# Interface replacements in an antibody Fv against muconolactone delta-isomerase

The target was muconolactone delta-isomerase: MEFLVRVDGADVYDLPDDEATALIEKERERGRELMEDGIIQDFWRIPGKPVNIGIWSASDVDALEEALTSLPVWSYADIDVTPLASHPMTE

Starting Fv, numbered sequentially along each chain: VH: EVQLQQSGAELVRPGASVKLSCTASGFTITDYRMHWVKQRPEQGLEWIGRISLKRGSIRYAPKFQDKATITADTSSNTAYLQLSSLTSEDTAVYYCTRSDEESPFYLDYWGQGTTLTVSS VL: DIQMTQTTSSLSASLGDRVTISCRASQDIEEELNWYQQKPDGTVKLLIYYTDILQSGVPSRFSGSGSGTDYSLTISNLEQEDIATYFCQQHYDLHFTFGGGTKLEIK

All structures were predicted, and every verdict on binding was computed from their interfaces rather than measured.

## 1. VH Ser103

The first mutant carried alanine in place of VH Ser103, which hydrogen-bonded to target Lys49. The replacement was predicted to be neutral, and the starting design remained the reference, the best design so far and the basis for the next mutant. Alanine rested against Lys49, suggesting that the hydroxyl was dispensable.

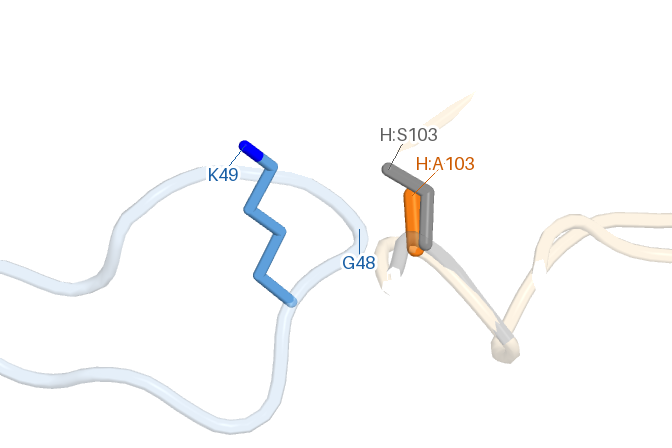
Alanine (orange) in place of VH Ser103 (gray), with target Gly48 and Lys49 (blue). The close-ups each come from a single predicted structure, whose polar contacts are dashed; the discussion ignores those that don't recur across predictions.

## 2. VH Pro104

Methionine was introduced in place of VH Pro104, which lay against target Pro50. The modelled interface improved, and this mutant became the reference. Methionine kept that contact, reached target Ala10 and Tyr13, and formed a backbone hydrogen bond with target Gly48, while VH Glu102 gained a salt bridge to target Lys49. The longer nonpolar side chain and the backbone NH, which proline lacks, may both have helped.

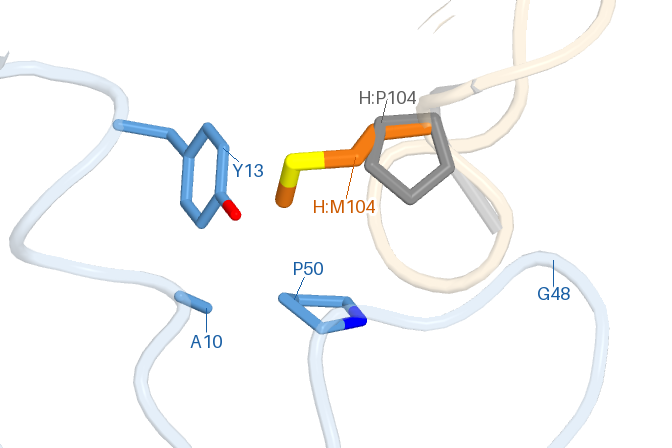
Methionine in place of VH Pro104, with target Ala10, Tyr13, Gly48 and Pro50.

## 3. VH Arg55, VH Tyr106 and VL Leu94

This mutant combined glutamate in place of VH Arg55, tryptophan in place of VH Tyr106 and proline in place of VL Leu94. On the target, the arginine had formed salt bridges with Asp11 and Asp14, the tyrosine had touched Gly48, and the leucine Tyr13 and Ala20. The modelled interface deteriorated sharply.

Glutamate sat near both aspartates, tryptophan met target Pro47 and Gly48, and proline met target Tyr13 and Ile24. Charge repulsion was a plausible cause, although no replacement was tested alone.

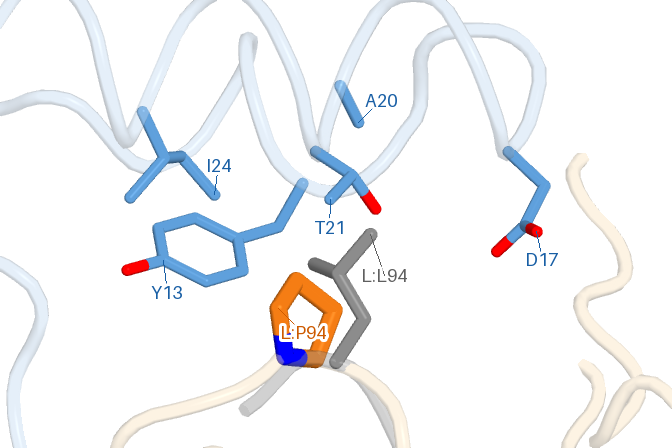
Proline in place of VL Leu94, with target Tyr13, Ala20 and Ile24.

## 4. VH Arg33

Tyrosine stood in place of VH Arg33, a salt-bridge partner of target Asp14. The change was predicted to be deleterious. Tyrosine hydrogen-bonded to Asp14 and VH Arg55 gained contact with target Ala10, but these apparently did not make up for the lost charge pair.

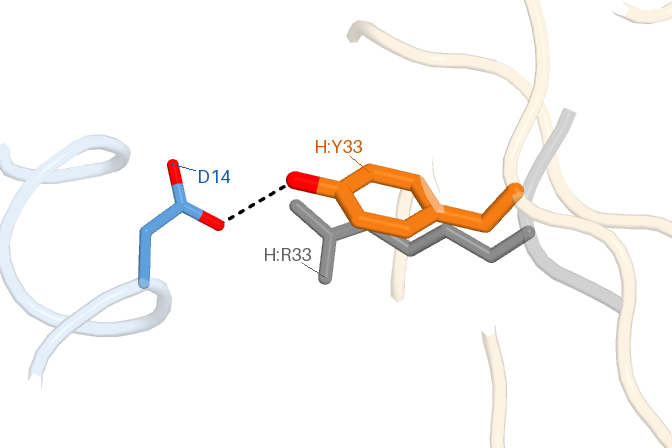
Tyrosine in place of VH Arg33, with target Asp14.

## 5. VH Ser103, VH Met104 and VL Ile53

Alanine in place of VH Ser103, which now only grazed target Gly48 and Lys49, accompanied valine in place of VL Ile53, which touched target Pro47. Proline in place of VH Met104 also reversed the replacement of mutant 2. Together they were predicted to be neutral, and the reference was kept.

Alanine contacted Lys49, valine still met Pro47, and proline retained only target Pro50. VH Glu102 lost its salt bridge, while VL Glu30 gained one with target Arg32, which may have offset the loss of methionine.

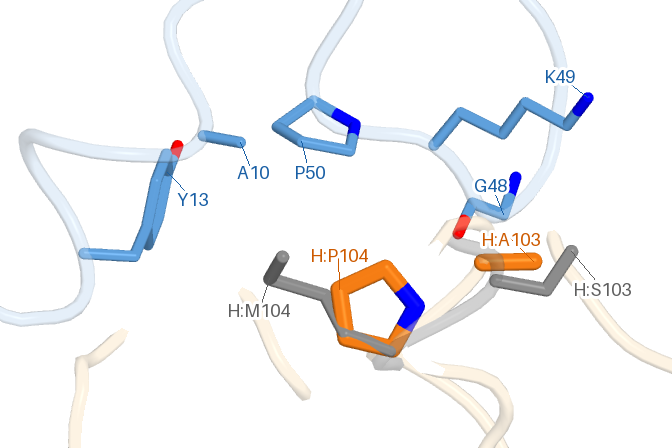
Proline in place of VH Met104 and alanine in place of VH Ser103, with target Ala10, Tyr13, Lys49 and Pro50.

## 6. VH Tyr106

With glutamate in place of VH Tyr106, which rested on target Gly48, the modelled interface was essentially unchanged in quality. Glutamate hardly reached Gly48, so the ring's contact probably contributed little.

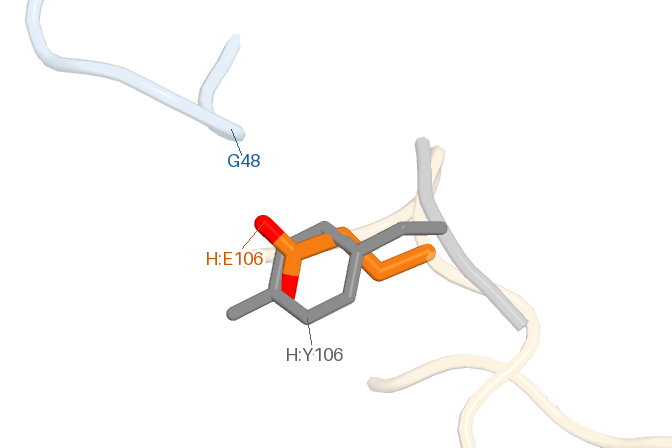
Glutamate in place of VH Tyr106, with target Gly48.

## 7. VL Tyr92

Aspartate was tested in place of VL Tyr92, which lay against target Arg28 and hydrogen-bonded to it through backbone and side chain. The modelled interface deteriorated. Aspartate formed a salt bridge with Arg28, but this seemed worth less than the ring packing and hydrogen bonding it displaced.

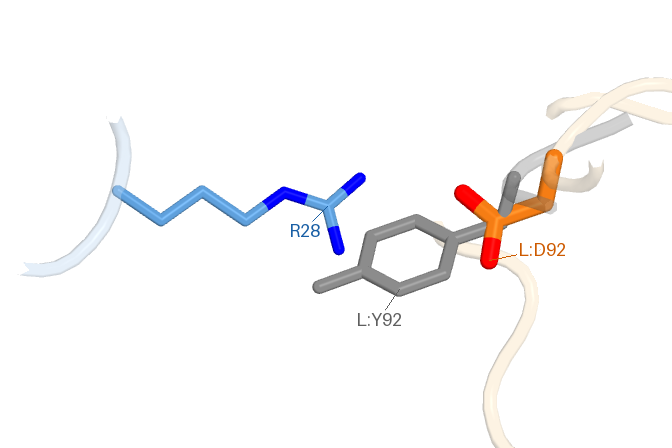
Aspartate in place of VL Tyr92, with target Arg28.

## 8. VH Ser52, Ser57 and Ser103

VH received asparagine in place of Ser52 and threonine in place of both Ser57 and Ser103. The first serine had skirted target Asp14, the second had packed against and hydrogen-bonded to it, and the third had grazed target Gly48 and Lys49. The combination was predicted to be strongly deleterious.

VH Asn52 and Thr57 both hydrogen-bonded to Asp14, and VH Thr103 met Gly48 and Lys49, but VH Arg55 lost its salt bridge to Asp14. The larger side chains may have crowded this polar network, although their effects could not be separated.

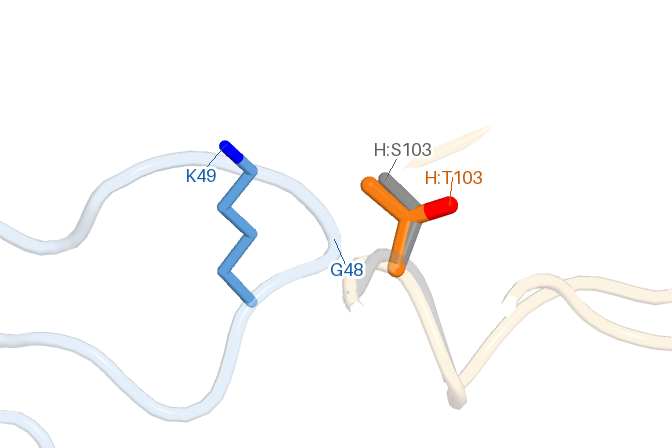
Threonine in place of VH Ser103, with target Gly48 and Lys49.

## 9. VH Glu102, VH Met104 and VL Tyr92

The replacements were aspartate in place of VH Glu102, proline in place of VH Met104 and phenylalanine in place of VL Tyr92. On the target, glutamate had paired with Lys49, methionine had engaged Ala10, Tyr13, Gly48 and Pro50, and tyrosine had held Arg28. This set was predicted to be deleterious.

The Lys49 salt bridge gave way to hydrogen bonds from VH Ser103 and the VH Asp102 backbone. Proline touched only Pro50, and phenylalanine met Arg28 without hydrogen bonding. Several modest losses may have added up.

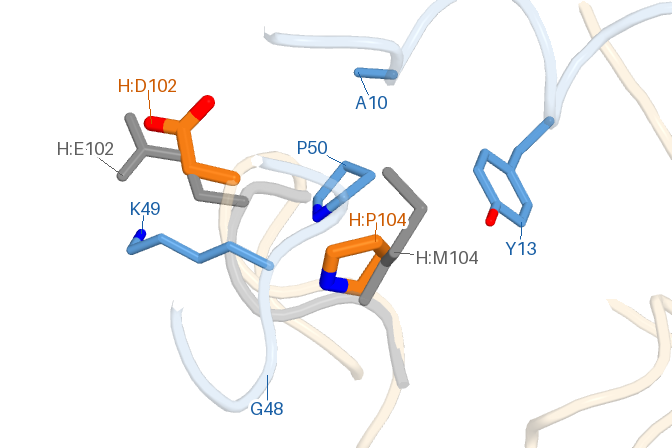
Proline in place of VH Met104 and aspartate in place of VH Glu102, with target Ala10, Tyr13, Lys49 and Pro50.

## 10. VH Ser52, VH Tyr106 and VL Tyr92

Methionine in place of VH Ser52, at the edge of target Asp14, was joined by threonine in place of VH Tyr106 and aspartate in place of VL Tyr92. The tyrosines had contacted target Gly48 and Arg28, respectively. A large deterioration of the modelled interface followed.

None of the new residues made more than glancing contact. The hydrogen bond from VH Ser57 shifted to the Asp14 backbone, VH Arg59 leaned on target Asp17, and VH Glu102 paired with target Arg6. The aspartate, already unfavorable alone, probably explained part of the decline.

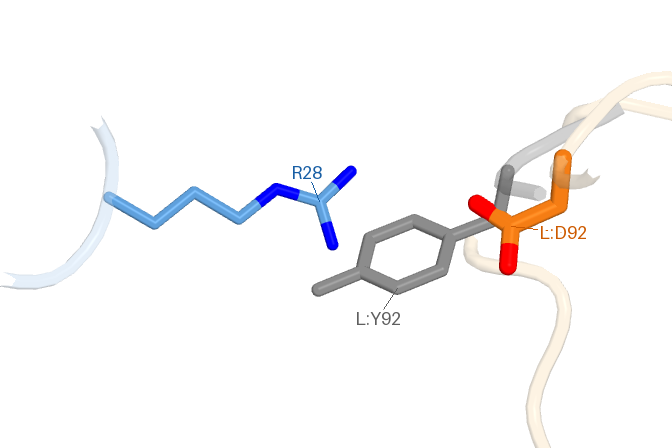
Aspartate in place of VL Tyr92, with target Arg28.

## 11. VH Arg33, VH Ser52 and VL Ile53

This mutant had asparagine in place of VH Arg33 and threonine in place of VH Ser52, both beside target Asp14, and arginine in place of VL Ile53, which touched target Pro47. It was predicted to be strongly deleterious.

Neither new VH residue held the target, and the arginine scarcely reached Pro47. Salt bridges from VH Arg50 to Asp14 and VH Arg55 to target Asp11 disappeared, as did the contact of VH Met104 with target Ala10. Disruption of the charged network was the likeliest explanation.

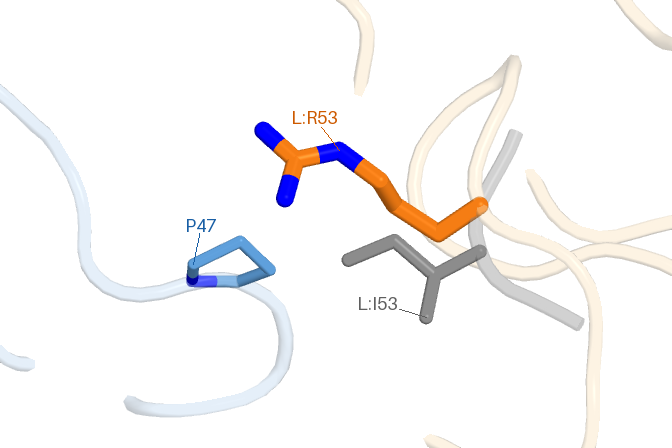
Arginine in place of VL Ile53, with target Pro47.

## 12. VH Phe105

Asparagine was put in place of VH Phe105, which nestled against target Tyr13, Gly48, Lys49 and Pro50. The modelled interface deteriorated severely. Only a faint contact with Gly48 remained, suggesting that a small polar side chain could not fill the space between the target's helix and loop.

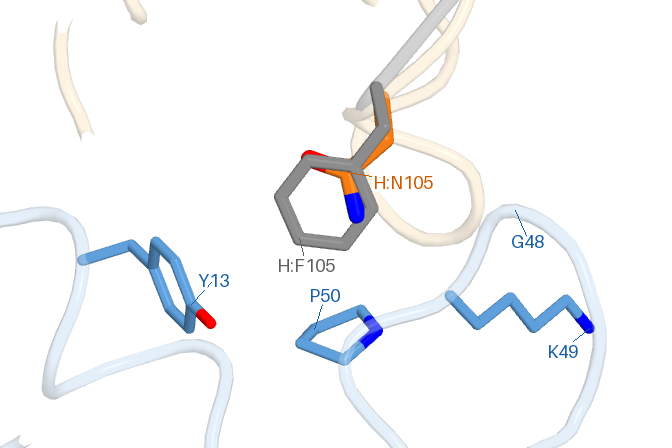
Asparagine in place of VH Phe105, with target Tyr13, Gly48, Lys49 and Pro50.

## 13. VH Arg55, VL Glu30 and VL Ile53

Lysine in place of VH Arg55, the partner of target Asp11 and Asp14, came with aspartate in place of VL Glu30, which had no stable contact, and valine in place of VL Ile53, beside target Pro47. The combination was predicted to be beneficial and became the reference.

Lysine still touched Asp14 but formed a salt bridge only with Asp11. The new aspartate remained unengaged, and valine kept the Pro47 contact. These contacts did not explain the gain.

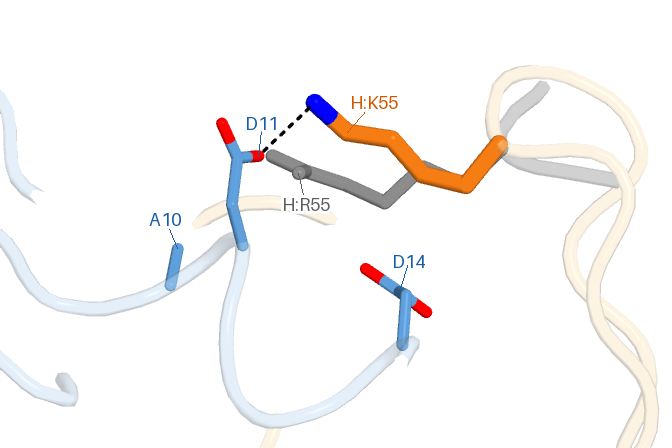
Lysine in place of VH Arg55, with target Ala10, Asp11 and Asp14.

## 14. VL Leu94

Lysine in place of VL Leu94, which lay against target Tyr13, Asp17 and Ala20, was predicted to be highly deleterious. Lysine touched Asp17 and hydrogen-bonded to target Thr21 but left Tyr13 and Ala20, and VL His95 lost its hydrogen bond to Asp17. This patch appeared to favor leucine's nonpolar bulk over a charge.

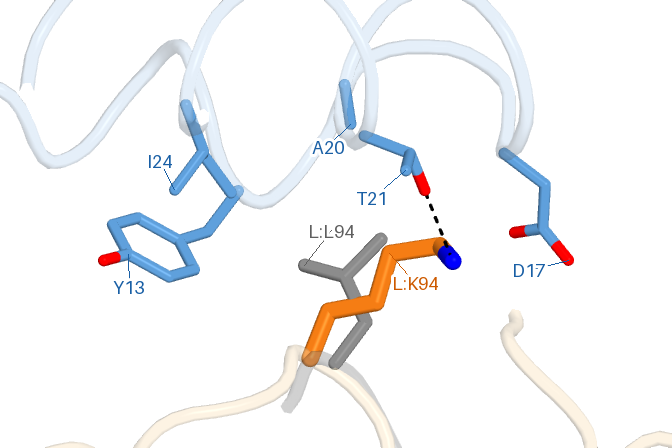
Lysine in place of VL Leu94, with target Tyr13, Asp17, Ala20 and Thr21.

## 15. VH Ser103, VL His95 and VL Phe96

Alanine in place of VH Ser103 was combined with tyrosine in place of VL His95 and tryptophan in place of VL Phe96. Serine had grazed target Gly48 and Lys49, histidine had hydrogen-bonded to target Asp17, and phenylalanine had lacked a lasting contact. The modelled interface improved, making this mutant the reference.

Tyrosine both hydrogen-bonded to and lay against Asp17, alanine met Lys49, and tryptophan found no stable partner. VL Tyr49 gained contact with Gly48, while VL Tyr92 lost its side-chain hydrogen bond to target Arg28. Since alanine alone had been neutral, the VL replacements were the likelier source of the gain.

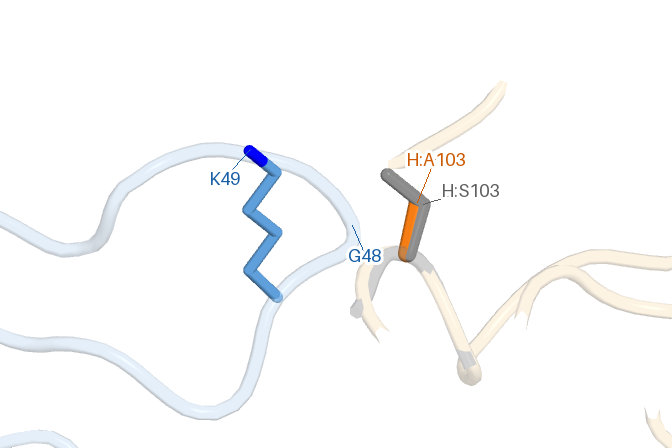
Alanine in place of VH Ser103, with target Gly48 and Lys49.

## 16. VH Glu102, VH Ala103 and VL Tyr92

This mutant carried aspartate in place of VH Glu102, serine in place of VH Ala103 and phenylalanine in place of VL Tyr92. Glutamate had only skimmed the target's Gly48–Pro50 loop, alanine had touched target Lys49, and tyrosine target Arg28. The set was predicted to be neutral and was not retained.

Aspartate and serine brushed the loop, while phenylalanine preserved the packing and backbone hydrogen bond with Arg28. The ring therefore seemed to matter more than its hydroxyl.

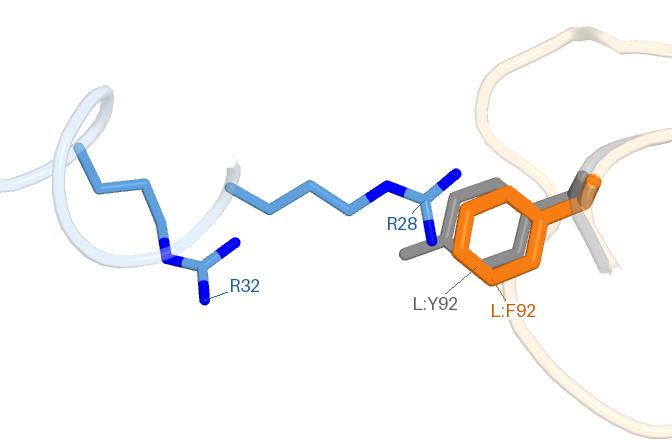
Phenylalanine in place of VL Tyr92, with target Arg28 and Arg32.

## 17. VH Lys55

Arginine returned in place of VH Lys55, which paired with target Asp11 and touched target Asp14. The modelled interface held level, and the reference stood. Arginine restored the Asp14 salt bridge without evident benefit, suggesting that either positive residue served and that lysine alone did not account for the gain in mutant 13.

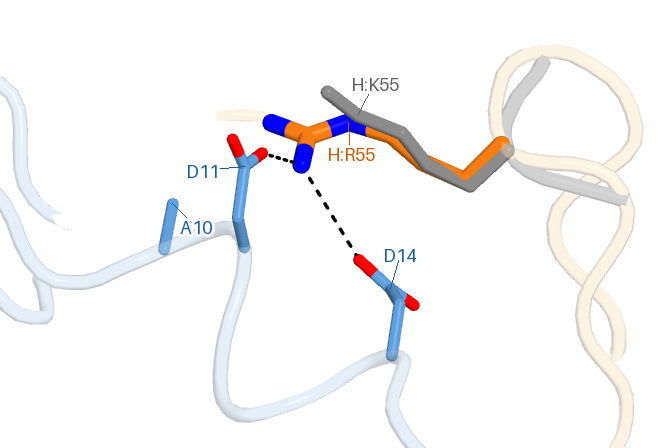
Arginine in place of VH Lys55, with target Ala10, Asp11 and Asp14.

## Final design and target preferences

Mutant 15 was the best overall, with a confidently modelled interface predicted to be far better than the starting one. It carried forward VH Lys55, Ala103 and Met104, and VL Asp30, Val53, Tyr95 and Trp96.

Final Fv: VH: EVQLQQSGAELVRPGASVKLSCTASGFTITDYRMHWVKQRPEQGLEWIGRISLKKGSIRYAPKFQDKATITADTSSNTAYLQLSSLTSEDTAVYYCTRSDEEAMFYLDYWGQGTTLTVSS VL: DIQMTQTTSSLSASLGDRVTISCRASQDIDEELNWYQQKPDGTVKLLIYYTDVLQSGVPSRFSGSGSGTDYSLTISNLEQEDIATYFCQQHYDLYWTFGGGTKLEIK

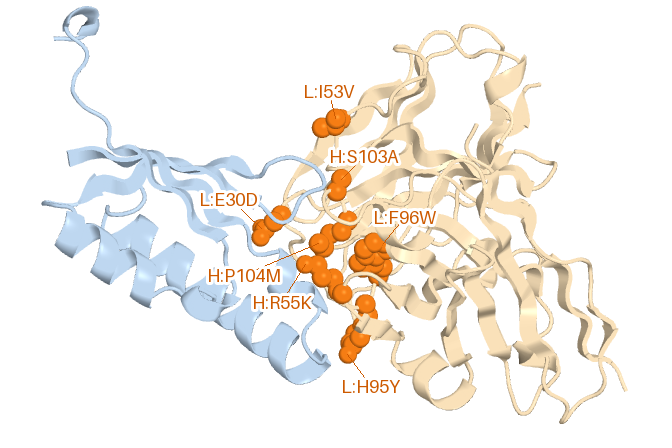
The final complex, with the target pale blue, the binder pale orange and side chains differing from the start as orange spheres.

The predictions favored positive charge facing target Asp11, Asp14 and Asp17, supplied by VH Arg33, lysine or arginine at VH 55, and the unvaried VH Arg50 and Arg59. Around target Tyr13 they favored nonpolar bulk from VH Phe105, VL Leu94 and, less decisively, VH Met104. An aromatic ring at VL 92 suited target Arg28, while VL Tyr95 at target Asp17 was supported only in combination. VH 103 accepted serine or alanine, and VH 106 tyrosine or glutamate.

The predictions disfavored removing the charge at VH 33 and, in combined mutants, reversing it at VH 55 or enlarging VH Ser52 and Ser57. They also argued against trading the packing at VH 105, VL 92 or VL 94 for polar or charged side chains, even when a new hydrogen bond or salt bridge formed.